# Reading an antibody interface on UhpA

The target is the bacterial transcriptional regulatory protein UhpA, possibly a single domain of it, and the binder is an antibody Fv. Every structure and binding outcome here is a computed prediction, and none comes from an experiment.

Target sequence: MATGGCYLTPDIAVKLAAGRQDPLTKRERQVAEKLAQGMAVKEIAAELGLSPKTVHVHRANLMEKLNVSNDVELARRMFDGWQ

Starting design: VH: EVQLVESGAEVKKPGASVKVSCKASGYNFRKAVITWVRQAPGQGLEWMGWIIVKASFTNYAQRLQGRVTMTTDTSTSTAYMELRSLRSDDTAVYYCARSVIIDDDDTYQGFDPWGQGTLVTVSS VL: DIQMTQSPSSLSASVGDRVTITCRASQSIGNKLNWYQQKPGKAPKLLISAASRLQSGVPSRFSGSGSGTDFTLTISSLQPDDFATYYCQQEFSDDLTFGQGTKLEIK

Folding the sequences together gives this model.
């Protein structure tokens, strides 16, 4: 099960904080965090100074890298509260 | 060198459909964003929509919703635009183009290069 | 829809002239504006992206300026190769739109 909790484990968080293996680019991470907060693409585009087309490209790339299919799965992946 | 080569001219009757192809070479097609623009004779440019190839994610012009479908075949590096229920005012040159990446912002702005255009004539 | 209005719709000019074409957006679009050149029977060619970024291979006599609602394309010294139709185009919204075009003709 490639999706469940992988970025939220202590080992993954330490590796990401250390910068050793971050699958997301800087722009992809900015977009992922804002999508997970429930922001619309137009709002993200305005906030980051990007076109909506550009935000959609980053969304497509990050969703492939994180193996999620929609914003709900993304939000769960990043803010999973099943504890 | 990046190139986009479109299919040949077509003559159609009202009510028919047309499917224009756009074959890409010289870059990683899966990473592309392909846009479609048409131009009626003597008129300006009209954006029709774009497709993010990797995700097969489309965004169509509101005036064409329900009549247009954009698809890709990554095995042949080809994008397709299908327009249904043709009318005489759909007579136009249909262009495909690739979105440009602005390196310092990782931004997709502007369209370059363009295909050579495909004339679609709709006449009764 | 964001409407893009170009001025003038057409103009005549001589080789060597300084030419200015304007584009107005119906709402602020930041710097999300591109300029294209199109010659008869040919596909458009991207000249400028992001309001002011000159594309590779485009002569330095072309420049773009502006932000928000008012944008300008300038040709500092007109050459024979520059007689064409020019289009602005916004990428701020999901529904991309072009200006109606400005036809630049030889005087």
């Amino acid at each position: 099960m490639a999706t469940g909790g992988c970025y939220l484990t202590p080992d993954i968080a330490v590796k990401l904080a250390a910068g050793r293996q971050d699958p997301l680019t800087k722009r992809e991470r900015q977009v992922a965090e804002k999508l997970a907060q429930g922001m619309a693409v137009k709002e993200i585009a305005a906030e980051l100074g990007l076109s909506p087309k550009t935000v959609h490209v980053h969304r497509a790339n990050l969703m492939e890298k994180l193996n999620v299919s929609n914003d709900v799965e993304l939000a769960r992946r990043m803010f999973d509260g099943w504890q | 060198e990046v190139q986009l080569v479109e299919s040949g001219a077509e003559v159609k009757k009202p009510g028919a459909s047309v499917k224009v192809s756009c074959k890409a070479s010289g870059y990683n097609f899966r990473k592309a964003v392909i846009t479609w623009v048409r131009q009626a004779p003597g008129q300006g440019l009209e954006w029709m929509g774009w497709i993010i190839v990797k995700a097969s994610f489309t965004n169509y012009a509101q005036r064409l919703q329900g009549r247009v479908t954009m698809t890709t075949d990554t095995s042949t590096s080809t994008a397709y635009m299908e327009l249904r229920s043709l009318r005489s005012d759909d007579t136009a040159v249909y262009y495909c183009a690739r979105s440009v990446i602005i390196d310092d912002d990782d931004t997709y702005q502007g369209f370059d290069p363009w295909g050579q255009g495909t004339l679609v004539t709709v006449s009764s | 829809d964001i409407q893009m209005t170009q001025s003038p719709s057409s103009l005549s000019a001589s080789v060597g002239d300084r030419v200015t074409i304007t584009c107005r957006a119906s709402q602020s679009i930041g710097n999300k504006l591109n300029w294209y050149q199109q010659k008869p029977g040919k596909a458009p060619k991207l000249l400028i992206s992001a309001a002011s970024r000159l594309q590779s291979g485009v002569p330095s006599r072309f420049s773009g300026s502006g932000s928000g609602t008012d944008f300008t394309l300038t040709i500092s010294s007109l050459q024979p190769d520059d007689f064409a139709t020019y289009y602005c185009q916004q990428e701020f919204s999901d529904d991309l739109t072009f200006g109606q075009g400005t036809k630049l003709e030889i005087k």

Residues are numbered sequentially along each chain, without an antibody numbering scheme. Binder residues carry the prefix VH or VL, and all others belong to the target.

The starting design sits on a mostly helical surface. K53 is surrounded by VH V33, VH W50, VH S99 and VL E91, while VH W50, VH I52 and VH F57 lie against H56. VH R30 and VH K54 form salt bridges with E64. VH D106 and VH Y108 make backbone hydrogen bonds to H58 and T54 respectively, and VL K32 reaches the loop at G49 and L50.

Each variant is compared with the reference, meaning the best design up to that point.

## CDR-H3 around K53

Does the VH S99Q variant retain, exceed or fall short of the binding of the reference? It is predicted to fall short.

The serine, in CDR-H3, both hydrogen-bonds to K53 and fits against it. Glutamine keeps the hydrogen bond but loses the close fit, while VL E91 draws nearer to the lysine. A longer polar side chain may be awkward in this crowded spot.

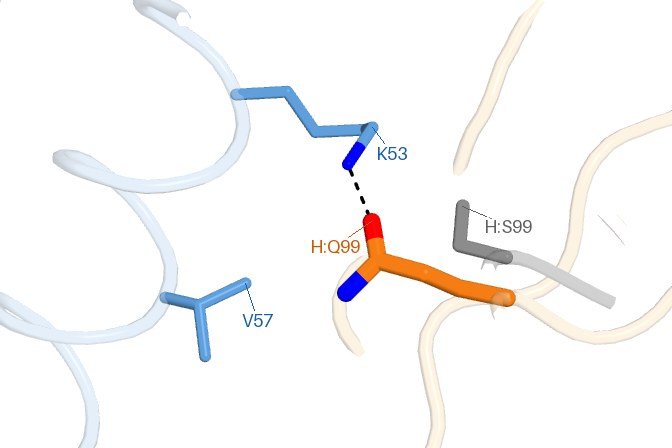
VH S99Q is shown with K53 and V57, with the old side chain in gray, the new one in orange and target residues in blue. These views use one predicted model apiece and draw its polar contacts as dashes; the text follows the consensus of the predictions, so the two can differ.

What does VH S99G do to the strength of the complex? It greatly weakens it in the prediction.

The glycine variant cannot be placed on the target with confidence, so there are no reliable new contacts to read. Removing the hydroxyl that bonds to K53 and loosening the loop backbone could both contribute.

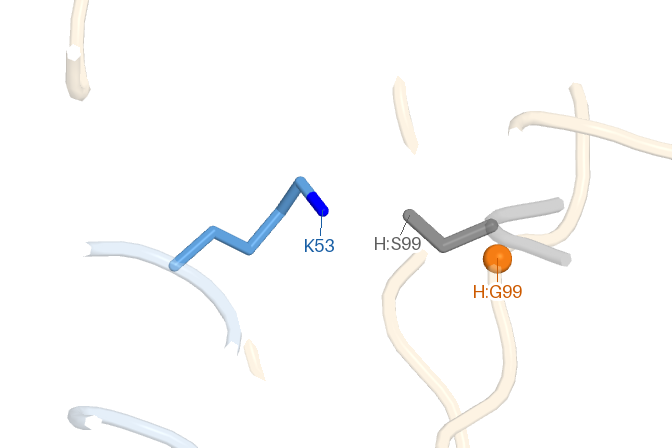
VH S99G is shown with K53.

Is the VH F111I variant predicted to be the better binder? No, it is predicted to be worse.

This CDR-H3 phenylalanine only grazes K53, and isoleucine has no consistent contact with the target. Along the same loop, VH Y108 lets go of T54 and V57, while VH I101 meets V57 and VH D104 meets T25. These shifts suggest that the ring helps support the shape of the loop.

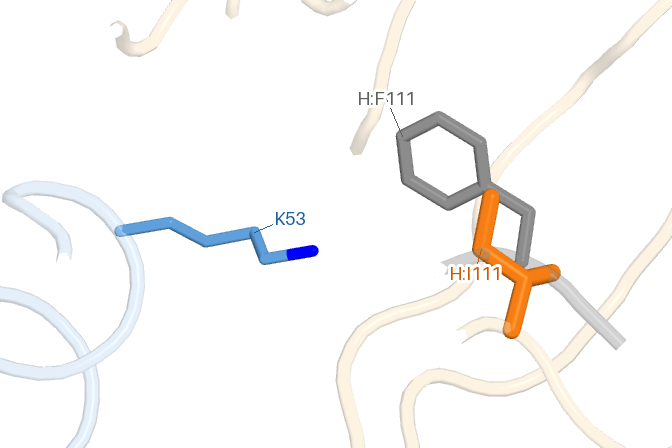
VH F111I is shown with K53.

## CDR-L3 near P52 and H56

What is the verdict on VL D94E? Favourable, with improved predicted binding.

Aspartate only brushes P52 and H56. Glutamate carries the same charge on a side chain one methylene longer, and it rests against P52 and hydrogen-bonds to H56. The extra reach plausibly helps in this setting. VL D94E is carried forward into the reference.

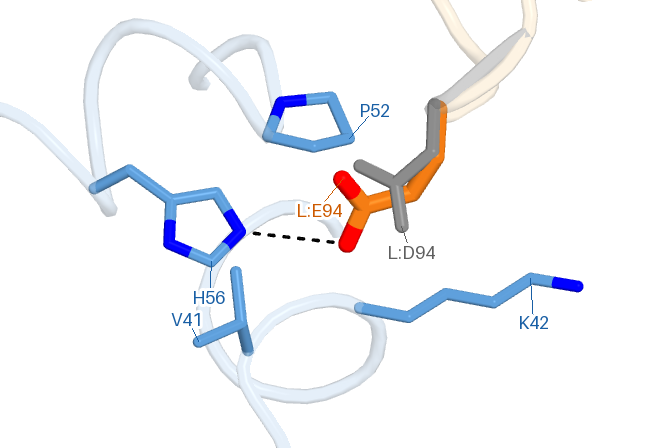
VL D94E is shown with V41, K42, P52 and H56.

## CDR-H2 facing E64

How does the binding of the VH K54E variant compare with that of the reference? It falls far short in the prediction.

The lysine hydrogen-bonds to N61 and forms a salt bridge with E64. Glutamate loses both interactions and puts a negative charge beside E64, and the salt bridge from VH R30 to E64 disappears too. Repulsion in place of attraction is the likely cause.

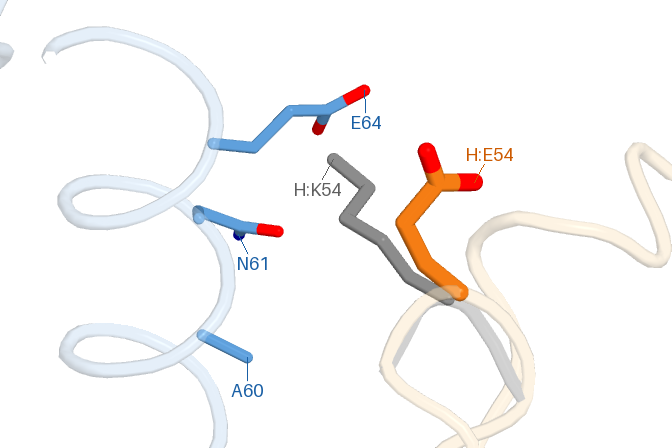
VH K54E is shown with A60, N61 and E64.

## CDR-L1 and the loop at L50

What does VL K32L do to the complex? It is predicted to strengthen it.

The lysine hydrogen-bonds to the backbone of G49 and lies along L50 and S51. Leucine keeps only the contact with L50. A nonpolar partner may suit that target leucine better, and it avoids the cost of partly burying a charge. VL K32L joins VL D94E in the reference.

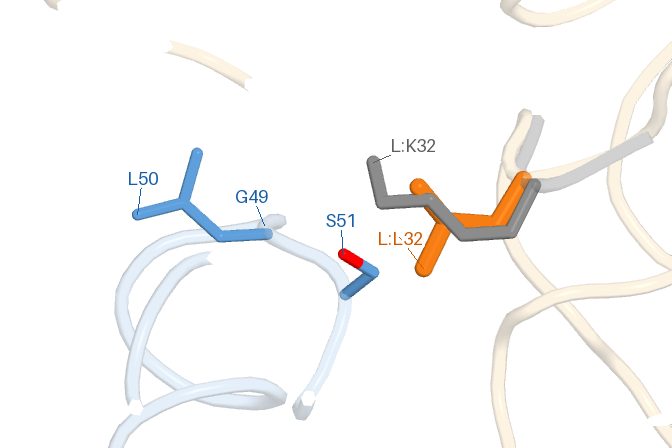
VL K32L is shown with G49, L50 and S51.

## Both CDR3 loops, around K53 and P52

Is the VH S99D variant expected to bind better? No, it is expected to bind worse.

Aspartate stays against K53 and replaces the serine's hydrogen bond with a salt bridge, and VL L32 picks up S51. However, VH V33 loses K53, and VH Y108 loses T54 and V57. Since VL E91 already pairs with K53, another acid may disturb more than it adds. The glutamine, glycine and aspartate variants together suggest that this site suits a small, neutral hydrogen-bonding side chain.

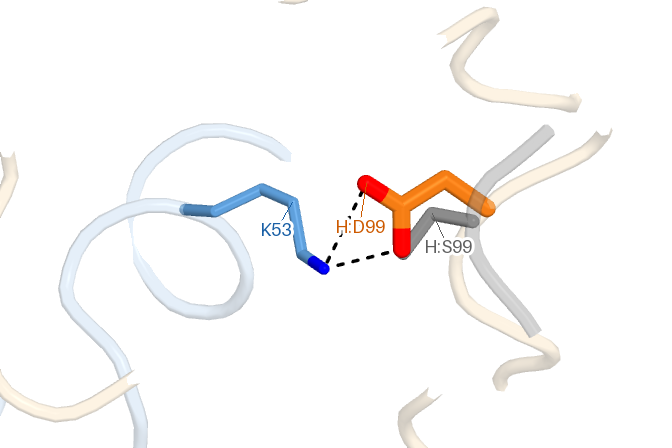
VH S99D is shown with K53.

What is the verdict on VL F92Y? Neutral, with predicted binding essentially unchanged.

The CDR-L3 phenylalanine lies just within reach of P52, and tyrosine adds only a glancing contact with A46. VH S99 fits less closely against K53. The added hydroxyl finds no hydrogen-bond partner on the target, which may be why it brings no gain.

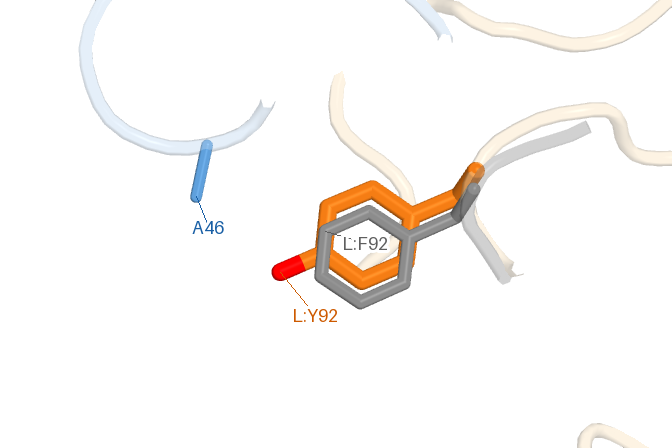
VL F92Y is shown with A46.

## The region around H56, H58 and R27

Does the VH D106G variant retain, exceed or fall short of the binding of the reference? It is predicted to retain it.

In the current reference, this CDR-H3 aspartate has only marginal contact with T54 and H58, and the same holds for glycine. The side chain appears to contribute little.

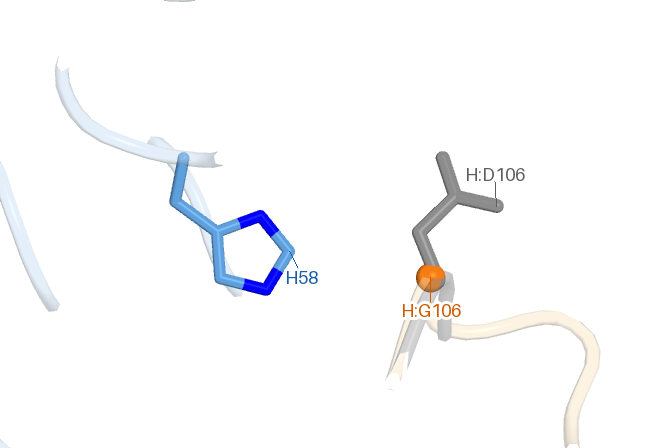
VH D106G is shown with H58.

What does VH I52L do to the strength of the complex? Nothing notable is predicted.

Isoleucine and leucine both sit against H56 and V57 from CDR-H2, and the variant also brings VH Y108 against K53. The two side chains match in size and are both hydrophobic, so either seems able to cover this patch.

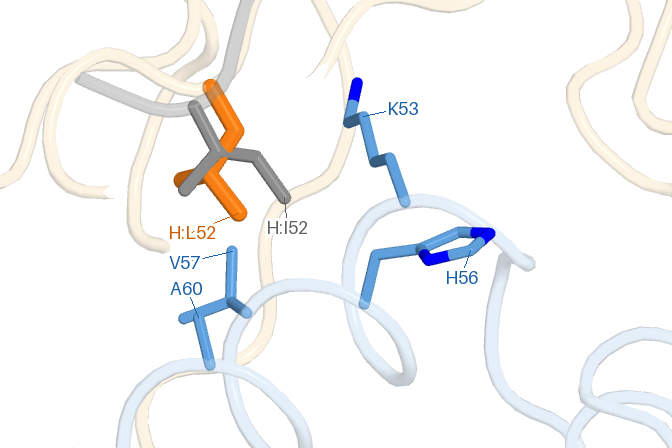
VH I52L is shown with K53, H56, V57 and A60.

Is the VH D105E variant predicted to be the better binder? No, it is predicted to be comparable.

The CDR-H3 aspartate rests against R27. Glutamate keeps that contact and adds a salt bridge to R27 and a backbone hydrogen bond to H58, while VH Y108 meets K53. The contacts do not explain the lack of gain, although salt bridges exposed to water are often worth little.

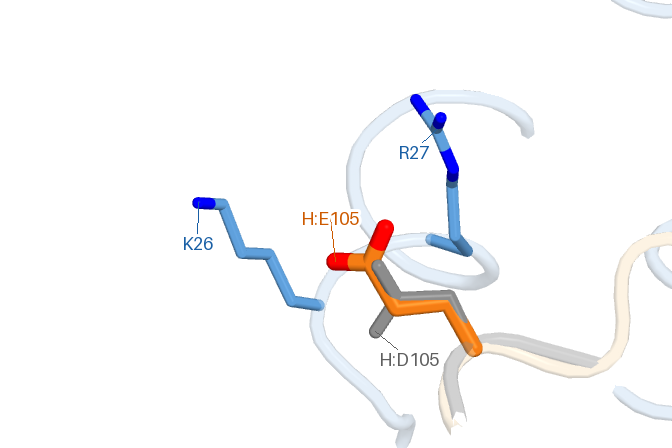
VH D105E is shown with K26 and R27.

## The surface from P52 to V57

What is the verdict on VL E94D? Neutral, with about the same predicted binding.

This restores the starting residue, now alongside VL L32. In the current reference, glutamate touches P52 but no longer shows the hydrogen bond to H56, and aspartate only skims K42 and P52. The earlier advantage of glutamate may therefore be modest or depend on its surroundings. The reference keeps VL E94.

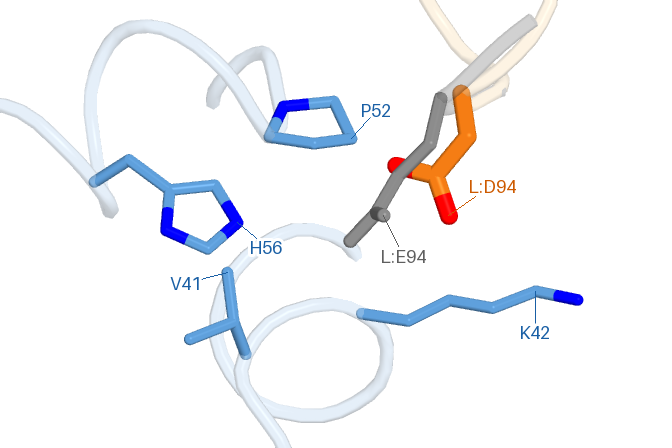
VL E94D is shown with V41, K42, P52 and H56.

Does the VH Q109W variant retain, exceed or fall short of the binding of the reference? It is predicted to fall short.

Glutamine and tryptophan alike make only faint contact with K53, so the contacts leave the result unexplained. The bulky ring may be hard to accommodate within CDR-H3.

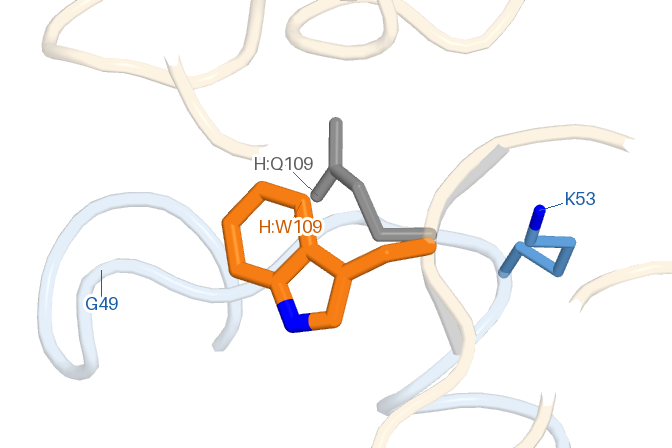
VH Q109W is shown with G49 and K53.

What does VH Y108S do to the strength of the complex? It has no notable predicted effect.

The tyrosine makes backbone hydrogen bonds to S51 and T54 and covers V57, whereas serine hardly reaches S51 and T54. VH S99 also loosens against K53. Meanwhile, VH I101 moves onto V57 and H58, and VH D104 hydrogen-bonds to T25, so the loop seems to compensate. This also suggests that lost VH Y108 contacts alone do not explain the VH F111I and VH S99D results.

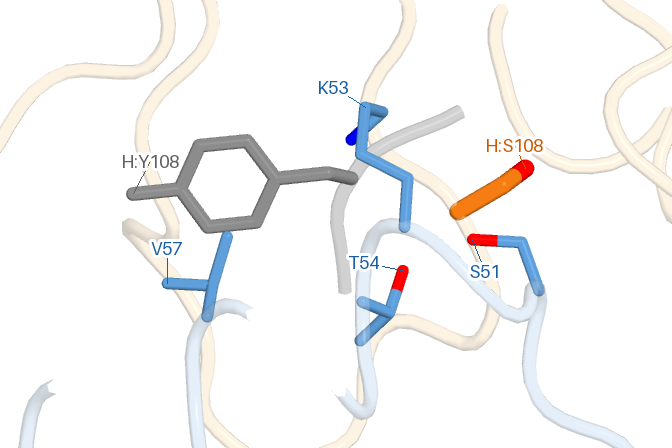
VH Y108S is shown with S51, K53, T54 and V57.

Is the VL E94W variant predicted to be the better binder? No, it is predicted to be worse.

Where glutamate touches P52, tryptophan spreads over V41, K42, P52 and H56. VH Y108 and VH F111 gain contact with K53, but VH V33 loses K53 and VH W50 loses H56. The large ring may disturb the central fit, and it also removes an acid near K42, a feature that aspartate and glutamate share.

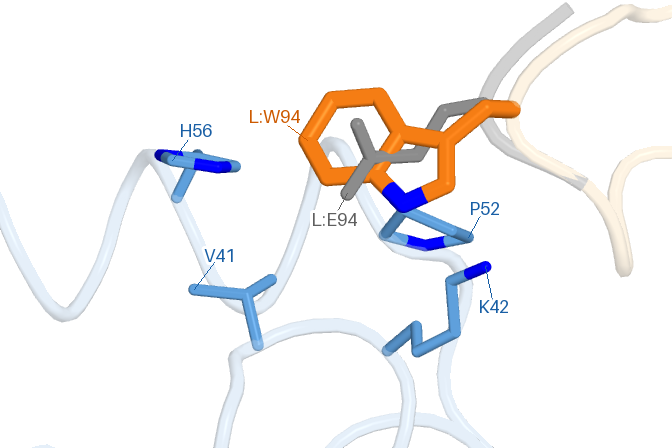
VL E94W is shown with V41, K42, P52 and H56.

## What this surface of UhpA asks of a binder

The best design carries VL D94E and VL K32L with an unchanged VH. It is predicted to bind far better than the starting design, and its interface is modelled with confidence.

Best design: VH: EVQLVESGAEVKKPGASVKVSCKASGYNFRKAVITWVRQAPGQGLEWMGWIIVKASFTNYAQRLQGRVTMTTDTSTSTAYMELRSLRSDDTAVYYCARSVIIDDDDTYQGFDPWGQGTLVTVSS VL: DIQMTQSPSSLSASVGDRVTITCRASQSIGNLLNWYQQKPGKAPKLLISAASRLQSGVPSRFSGSGSGTDFTLTISSLQPDDFATYYCQQEFSEDLTFGQGTKLEIK

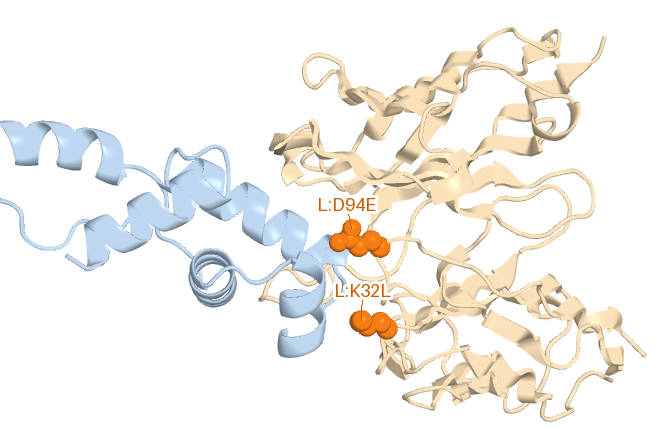
The whole complex is shown with the target in pale blue, the binder in pale orange and the side chains that differ from the start as orange spheres.

The predictions favour an interface centred on K53, with a small hydroxyl at VH S99, an acid at VL E91 and nonpolar contact from VH V33 and VH W50. H56 and V57 are covered by hydrophobic side chains, and isoleucine or leucine serves at VH position 52. E64 calls for positive charge, supplied by VH K54 and VH R30. Of these residues, VH R30, VH V33, VH W50 and VL E91 are judged from their contacts alone.

On the light chain, the predictions favour leucine at VL position 32, facing L50, and an acid at VL position 94, with an uncertain preference for glutamate. VL position 92 and VH positions 105, 106 and 108 tolerate the substitutions tried without gain.

The predictions argue against an acid at VH position 54, against glycine, glutamine or aspartate at VH position 99, and against trading the ring of VH F111 for isoleucine. They also disfavour tryptophan at VH position 109 and VL position 94. On this surface, extra contacts do not by themselves improve predicted binding, especially when they disturb the fit around K53 and H56.